Side-chain recognition between a nanobody and precorrin methylase

The target is precorrin methylase from a Paracoccaceae bacterium, possibly a single domain of it: MEYNKMNVLGLGFRASATLDSFKTGVSGTKFLDKIDFIAVPHDKIKNPMLIRFASFRGLDLMPISEESMSLQTTDTISQYSKLYKSVGSVAEAVALAGAGKNSILIVKRVISEDRLVSAAVAGASLRNQRDQP

The starting binder is a nanobody: EVQLAESGGGLVEPGGSLRLSCAASGRTGGIFAFGWGRQAPGKQRELVATIYNRRFTEYVDSVKGRFTISRDNAKNTVYLQMNSLKPEDTAVYYCNAQYLPSETEVADSWGQGTQVTVSS

Computed backbone of the complex, before any changes:
């Protein structure tokens, strides 16, 4: 699958998030197209509820390192991290990093009903098209 | 519980290739990641390759571009293709499975190991 057609669900979450936390956070995006990966911070990959949610959706987890985020869009990722020090800013940052360089947010951060999970969706930007200037 | 059985180790010259296989059995439905670790003489075991749910992979820098992890979900089997082998790759290689034994726990299982020797 080409980068231009990849959609990445980014998640920020508290350690206490439940399966329902993830379900409601993601359903709140109202995103109907196919998701290819679930992106999360690398240090949060071993959360049992996250893992159960990924399995329920049939989606691969994509751990995002600080280095990977820096390599893709240093100023943009750093700006998002500084602006969004909460769980929600993590969701947008990992979605953009996972979707690749020059990706765009398709769905801005939404928060689960219990406020334990934030979700965002990123995908290929117009810049990745062959008709760039 | 998850049981892991490795195969494919052996003796190979520098620059050579080996393919390791690992079959998982037992309570495999909760497995969310497979991996390969290695333990060289006098060193601690290190996880060198991981493959998540379907296809996303991670590698330590020392093996990137030379090793490829893959899985066959129908067979609950994971593979490690090792190319351009170097003497420093000599180690016992262990299959790893990460899984959910319960709703709130994450656990690892390790196989018995298979020896890979890269001799000059």
């Amino acid at each position: 699958m080409e980068y231009n057609k990849m959609n990445v669900l980014g998640l920020g979450f508290r350690a206490s998030a439940t399966l329902d936390s993830f379900k409601t956070g993601v359903s709140g995006t109202k995103f109907l197209d196919k998701i290819d990966f679930i992106a999360v911070p690398h240090d949060k990959i071993k959360n049992p509820m996250l893992i159960r949610f990924a399995s329920f959706r049939g989606l691969d987890l994509m751990p995002i390192s600080e280095e990977s985020m820096s390599l893709q869009t240093t100023d943009t990722i750093s700006q998002y991290s500084k602006l969004y020090k909460s769980v929600g800013s993590v969701a947008e940052a990992v979605a953009l990093a996972g979707a690749g360089k020059n990706s765009i947010l398709i769905v801005k951060r939404v928060i689960s009903e219990d406020r334990l999970v934030s979700a965002a969706v990123a995908g290929a930007s117009l810049r990745n098209q062959r008709d760039q200037p | 519980e998850v049981q892991l059985a490795e195969s494919g180790g052996g003796l190979v010259e520098p620059g050579g290739s080996l393919r390791l296989s690992c079959a998982a059995s037992g309570r495999t439905g909760g497995i969310f990641a497979f991996g390969w670790g290695r333990q060289a003489p006098g060193k601690q075991r290190e996880l060198v390759a991981t493959i998540y749910n379907r296809r996303f992979t991670e590698y330590v820098d020392s093996v990137k571009g030379r090793f490829t992890i893959s899985r066959d979900n129908a067979k609950n089997t994971v593979y490690l293709q090792m190319n351009s082998l170097k003497p420093e790759d000599t180690a016992v290689y262990y299959c790893n499975a990460q899984y959910l034994p319960s709703e709130t726990e994450v656990a690892d299982s390790w196989g018995q190991g298979t020896q890979v020797t890269v001799s000059s």

The site combines a helix bearing target Pro48, Ile51 and Arg52, strands bearing Phe37 and Leu61 to Pro63, and loops bearing His42, Lys46 and Asp60. The binder's CDR2 loop lies along the strands and Asp60, while CDR1 and CDR3 meet the helix. Numbering is sequential along each chain, not by antibody convention. All structures and outcomes here are predictions, with no experimental measurement behind them. Each trial modifies the incumbent, the best design so far.

1. Y52V shortens a CDR2 tyrosine that rests on target Pro63. The change sharply decreases predicted affinity. No reliable pose emerges, perhaps because the short, branched valine cannot fill the tyrosine's space.

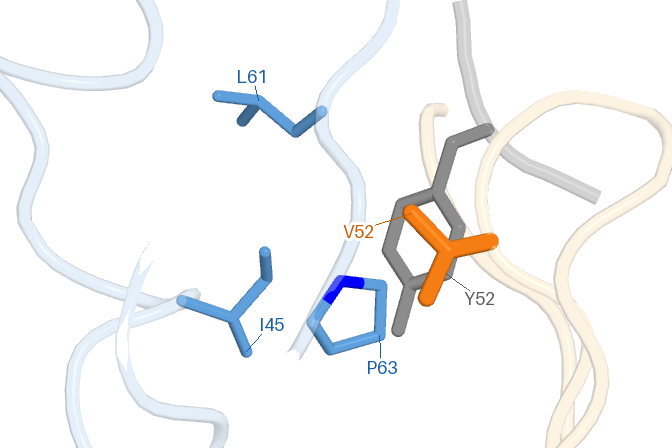
Y52V near target Ile45, Leu61 and Pro63, with the old side chain gray, the new one orange and target residues blue. The close-ups each come from a single predicted structure, whose polar contacts are dashed; only those that persist from model to model count as bonds in the text.

2. F32L and R54E replace a CDR1 phenylalanine touching target Ile51 and a CDR2 arginine whose backbone hydrogen-bonds to target Asp60. With both replacements, computed binding goes down steeply. The complex is too uncertain to read; a smaller hydrophobic contact or an acid near Asp60 could be responsible.

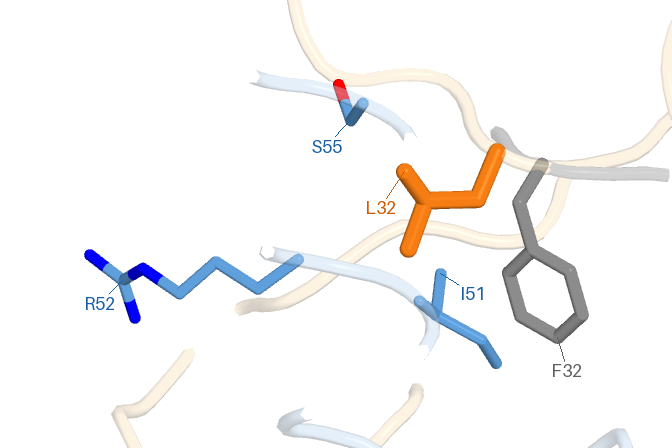
F32L with target Ile51, Arg52 and Ser55.

3. L100W enlarges a CDR3 leucine seated against target Pro48, Ile51 and Arg52. In this mutant, modelled binding is greatly diminished. No dependable placement is found, suggesting that the indole is too bulky for this patch of helix.

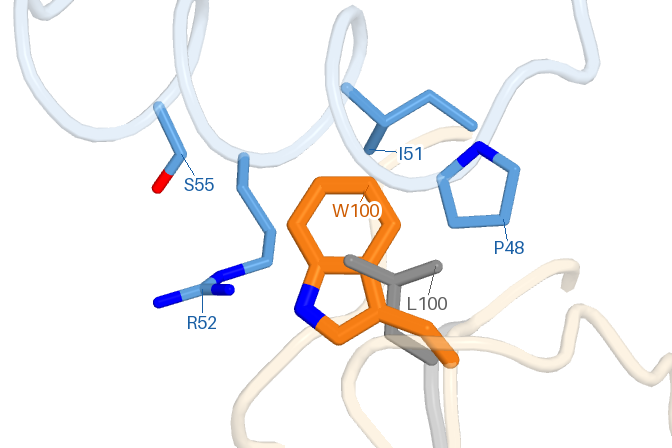
L100W laid onto the earlier pose, with target Pro48, Ile51 and Arg52.

4. R55Y, F56L, T104S and D108S come together. Binder Arg55 and Phe56 contact target Phe37 and Asp60, with Phe56 also covering Met62 and Pro63; binder Thr104 and Asp108 graze target Pro48 and Lys46, respectively. The set badly hurts predicted binding and leaves no clear pose. Loss of the broadly engaged ring is a plausible cause, though it is not isolated.

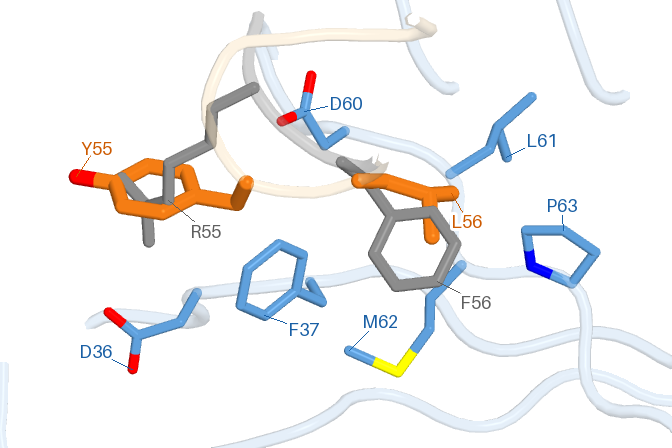
F56L and R55Y laid onto the earlier pose, with target Phe37, Asp60, Met62 and Pro63.

5. E58K reverses the charge of a glutamate hydrogen-bonded to target His42, and L100P replaces the leucine on the target helix. For this variant, binding is expected to deteriorate severely. The pose is unresolved. Lysine cannot accept a hydrogen bond and proline restricts the backbone, so either could contribute.

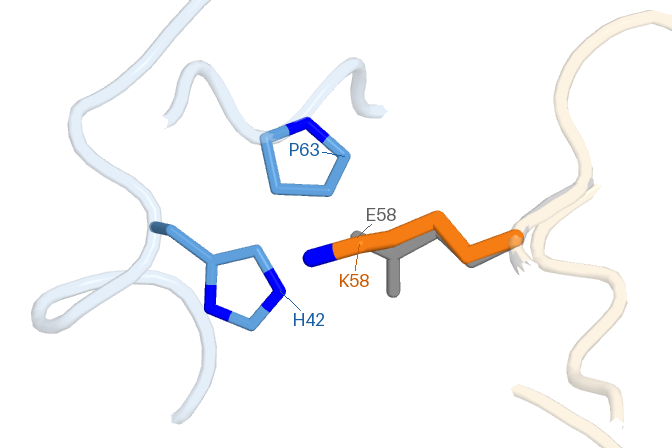
E58K laid onto the earlier pose, with target His42 and Pro63.

6. R54E replaces the arginine beside target Asp60, while E105D shortens a glutamate that brushes target Pro48. The pair scarcely alters predicted affinity and is not kept. Binder Glu54 makes no lasting contact, but Arg55 gains a salt bridge to target Asp60 and Asn53 a hydrogen bond to the target Leu61 backbone. These may offset lost backbone bonds to Asp60. Such tolerance points toward F32L as the liability in trial 2.

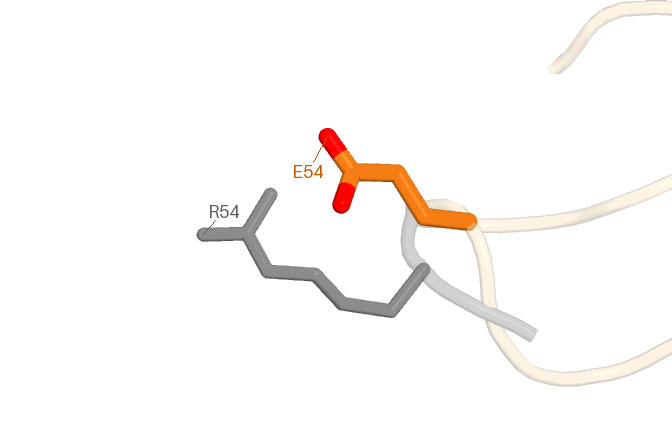
R54E, with the old binder laid onto the new pose and no target residue close enough to draw.

7. Y52M and E58T replace the residues meeting target Pro63 and His42, respectively. With both in place, computed binding stays about level, and the incumbent stands. Binder Met52 reaches target Ile45 and Asp60, while Thr58 has no stable partner. Methionine's length and flexibility may supply packing that valine cannot.

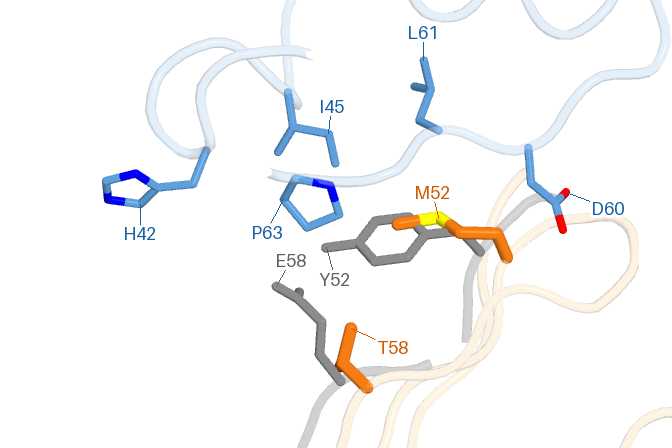
Y52M and E58T with target His42, Ile45, Asp60 and Pro63.

8. Y52F, N53S, L100Y and E105W span CDR2 and CDR3. Binder Tyr52 touches target Pro63, Asn53 bonds to the target Leu59 backbone, Leu100 sits on the helix, and Glu105 skims it. Modelled binding of the mutant is much diminished, with no credible pose. A large aromatic at position 100 recalls trial 3, but the other replacements may share the blame.

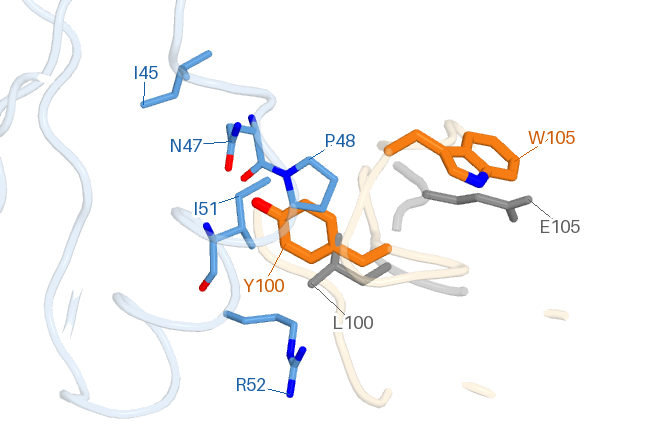
L100Y and E105W laid onto the earlier pose, with target Pro48, Ile51 and Arg52.

9. Y52T, R54Y, R55E and F56Y rework the CDR2 face that meets target Phe37, Asp60, Met62 and Pro63. The combination greatly hurts predicted binding, and its contacts cannot be assigned. Threonine resembles valine in shape, and removing both arginines strips positive charge from beside Asp60; either might matter.

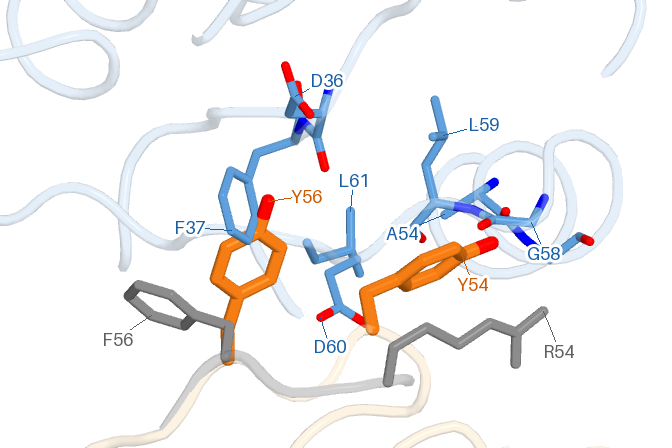
F56Y and R54Y laid onto the earlier pose, with target Phe37, Gly58 and Asp60.

10. E58G removes the side chain that bonds to target His42. For this variant, computed binding deteriorates markedly, and no settled pose appears. Since threonine is tolerated alongside Y52M, the lost bond may not be the whole explanation: glycine may loosen the backbone, or Met52 may compensate in trial 7.

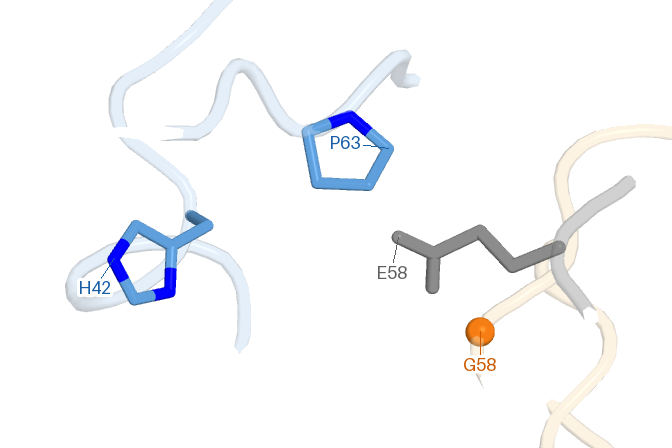
E58G with target His42 and Pro63.

11. F32L and R54S replace the residues against target Ile51 and Asp60, respectively. The change strongly decreases predicted affinity and gives no trustworthy pose. F32L is shared with trial 2, strengthening the inference that the ring matters, although it is not tested alone.

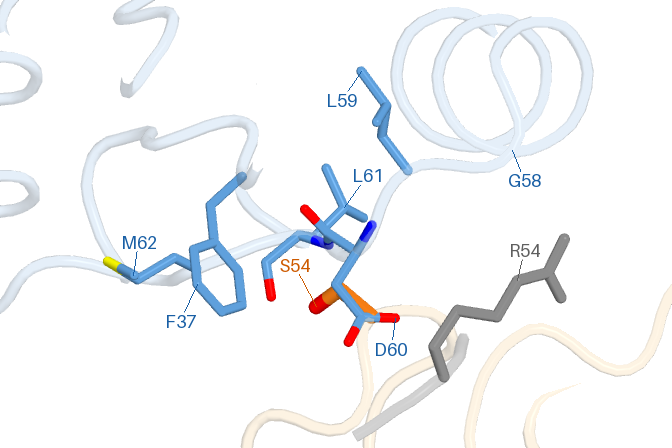
R54S laid onto the earlier pose, with target Gly58, Leu59 and Asp60.

12. F56Y adds a hydroxyl to the ring lying across target Phe37, Asp60, Met62 and Pro63. With this replacement, modelled binding goes up, and the variant becomes the incumbent. Binder Tyr56 keeps the same packing and backbone bond to Asp60, so its contacts do not explain the gain.

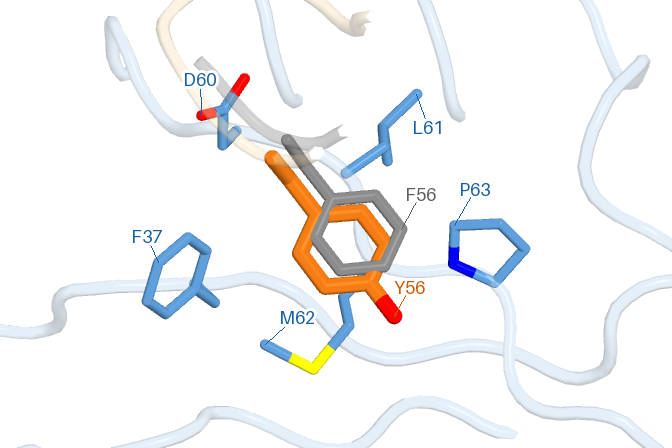
F56Y with target Phe37, Asp60, Met62 and Pro63.

13. R54Y replaces an arginine now bonded to target Gly58 and Asp60, and V106H a valine against target Lys46 and Pro48. The mutant's predicted binding is heavily diminished, with no definite pose. Either ring might fit poorly where a flexible or compact side chain sits, but their effects cannot be separated.

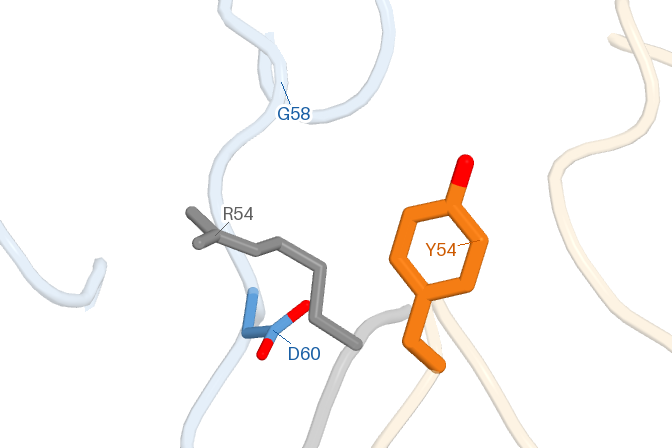
R54Y with target Gly58 and Asp60.

14. G29S in CDR1 and P101E in CDR3 replace residues with no persistent target contact. The pair neither clearly helps nor hurts computed binding and is not retained. The new residues also stay off the target, which probably explains the indifference.

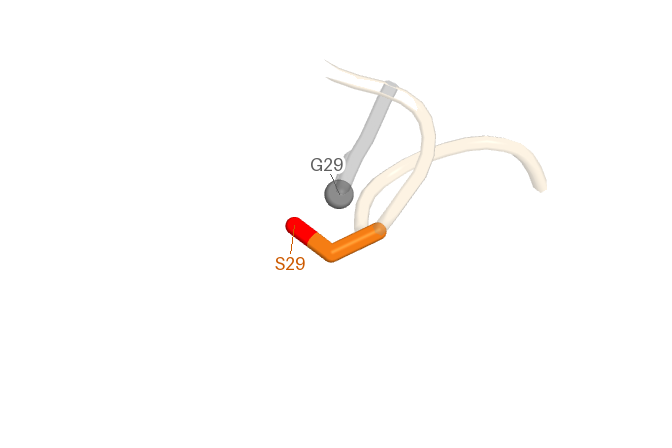
G29S, with no target residue close enough to draw.

15. P101E is now paired with D108E, which lengthens an aspartate that grazes target Lys46. For this variant, binding is predicted to improve, and both replacements enter the incumbent. Neither glutamate holds a target contact, so the mechanism is unclear. Trial 14 hints that D108E, or the pairing, is responsible.

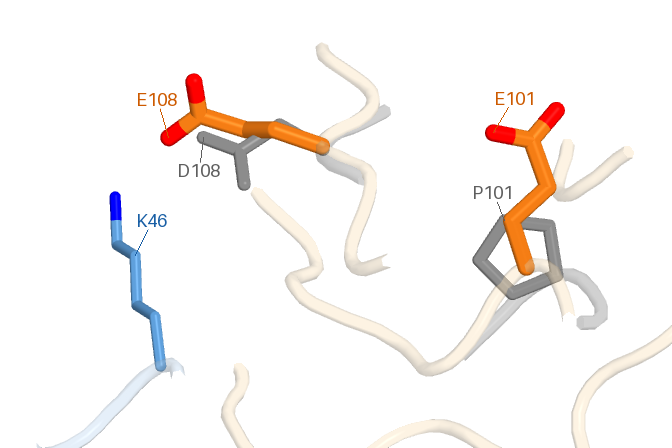
D108E and P101E with target Lys46.

16. F34M in CDR1 and A107G in CDR3 alter residues that do not steadily touch the target. The change decreases predicted affinity and is discarded. Neither new residue engages the target, although binder Tyr52 and Tyr56 gain packing against target Asp60. The contacts do not explain the loss; weaker loop support is one possibility.

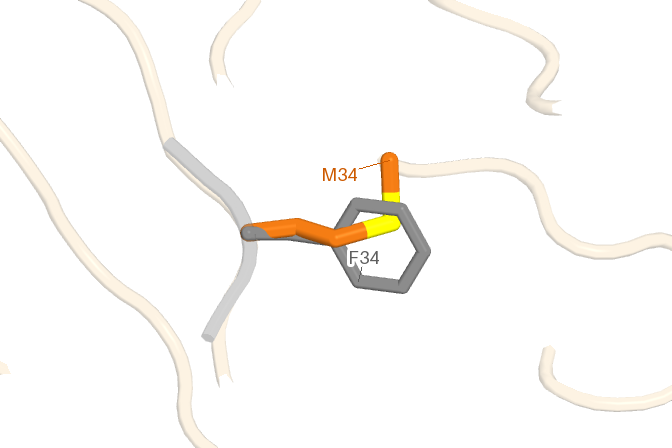
F34M, with no target residue close enough to draw.

17. F34M, T57K, Q98L and S102T come together; of the old residues, only Gln98 reaches the target, lightly, at Lys46. With these replacements, computed binding goes up, and all four are carried forward. Binder Leu98 lies against Lys46, plausibly along its hydrocarbon stem, while the other three make no lasting contact. Binder Tyr52 gains target Ile45, Asn53 bonds to the target Leu61 backbone, and Arg54 forms a salt bridge with target Asp60. Backbone bonds to Asp60 are lost, as is binder Tyr56's contact with target Phe37. No single replacement can be credited.

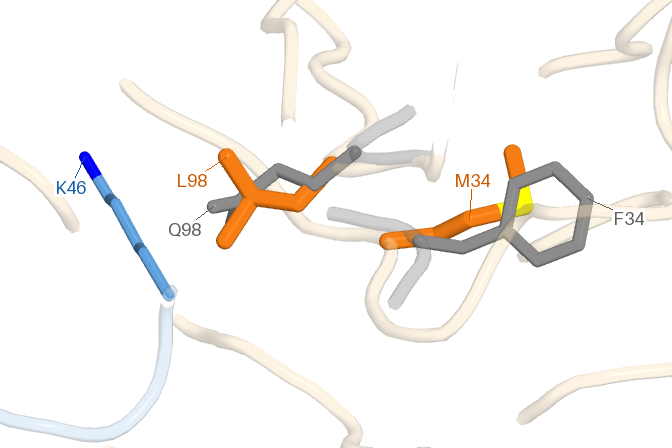
Q98L and F34M with target Lys46.

18. E103D shortens a CDR3 glutamate resting on target Arg52. The mutant's modelled binding is roughly preserved, and the incumbent stays. Binder Asp103 keeps the contact, suggesting that either acid suits the flexible, positive arginine.

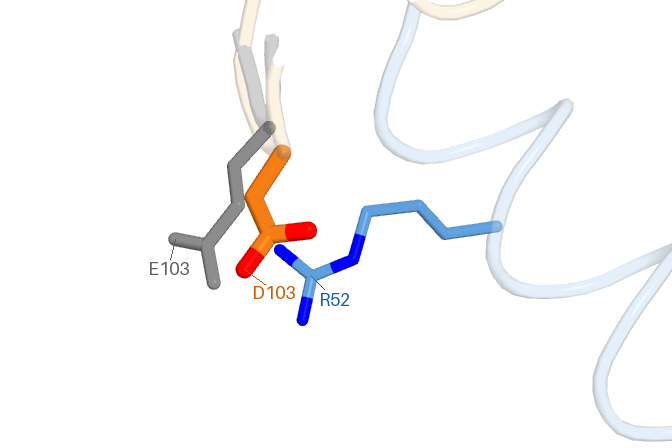
E103D with target Arg52.

The best design comes from trial 17, carries F34M, F56Y, T57K, Q98L, P101E, S102T and D108E, and is predicted to bind far better than the start, with a confidently modelled interface: EVQLAESGGGLVEPGGSLRLSCAASGRTGGIFAMGWGRQAPGKQRELVATIYNRRYKEYVDSVKGRFTISRDNAKNTVYLQMNSLKPEDTAVYYCNALYLETETEVAESWGQGTQVTVSS

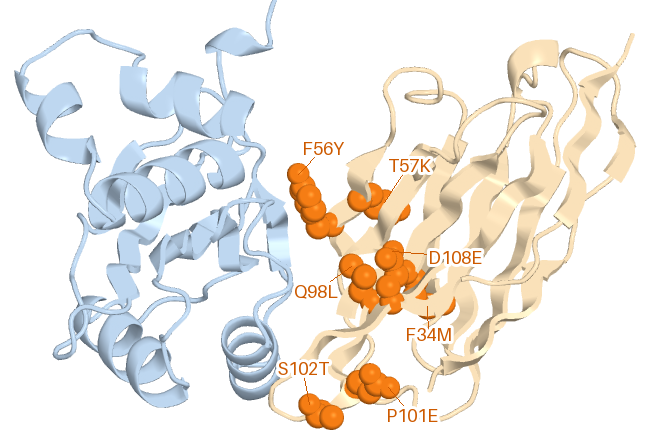
The final complex, with the target pale blue, the binder pale orange and side chains that differ from the start as orange spheres.

In CDR2, the predictions favor an aromatic at binder position 56 over target Met62 and Pro63, with tyrosine's advantage over phenylalanine the only gain traced to one replacement. Position 52 appears to need reach, from tyrosine or possibly methionine. Binder Asn53, Arg54 and Arg55 give target Asp60 a polar, positive surrounding, although Arg54 is dispensable in one setting, and binder Glu58 supplies a hydrogen bond to target His42.

Around the helix, they favor hydrophobic side chains matched to the space: binder Phe32 on target Ile51, Leu100 on target Pro48 and Arg52, and Leu98 and Val106 by target Lys46. Either acid serves at binder position 103. They disfavor valine at 52, glycine at 58 and tryptophan at 100 and, less certainly because the evidence comes from combinations, leucine at 32 or 56 and removal of both CDR2 arginines.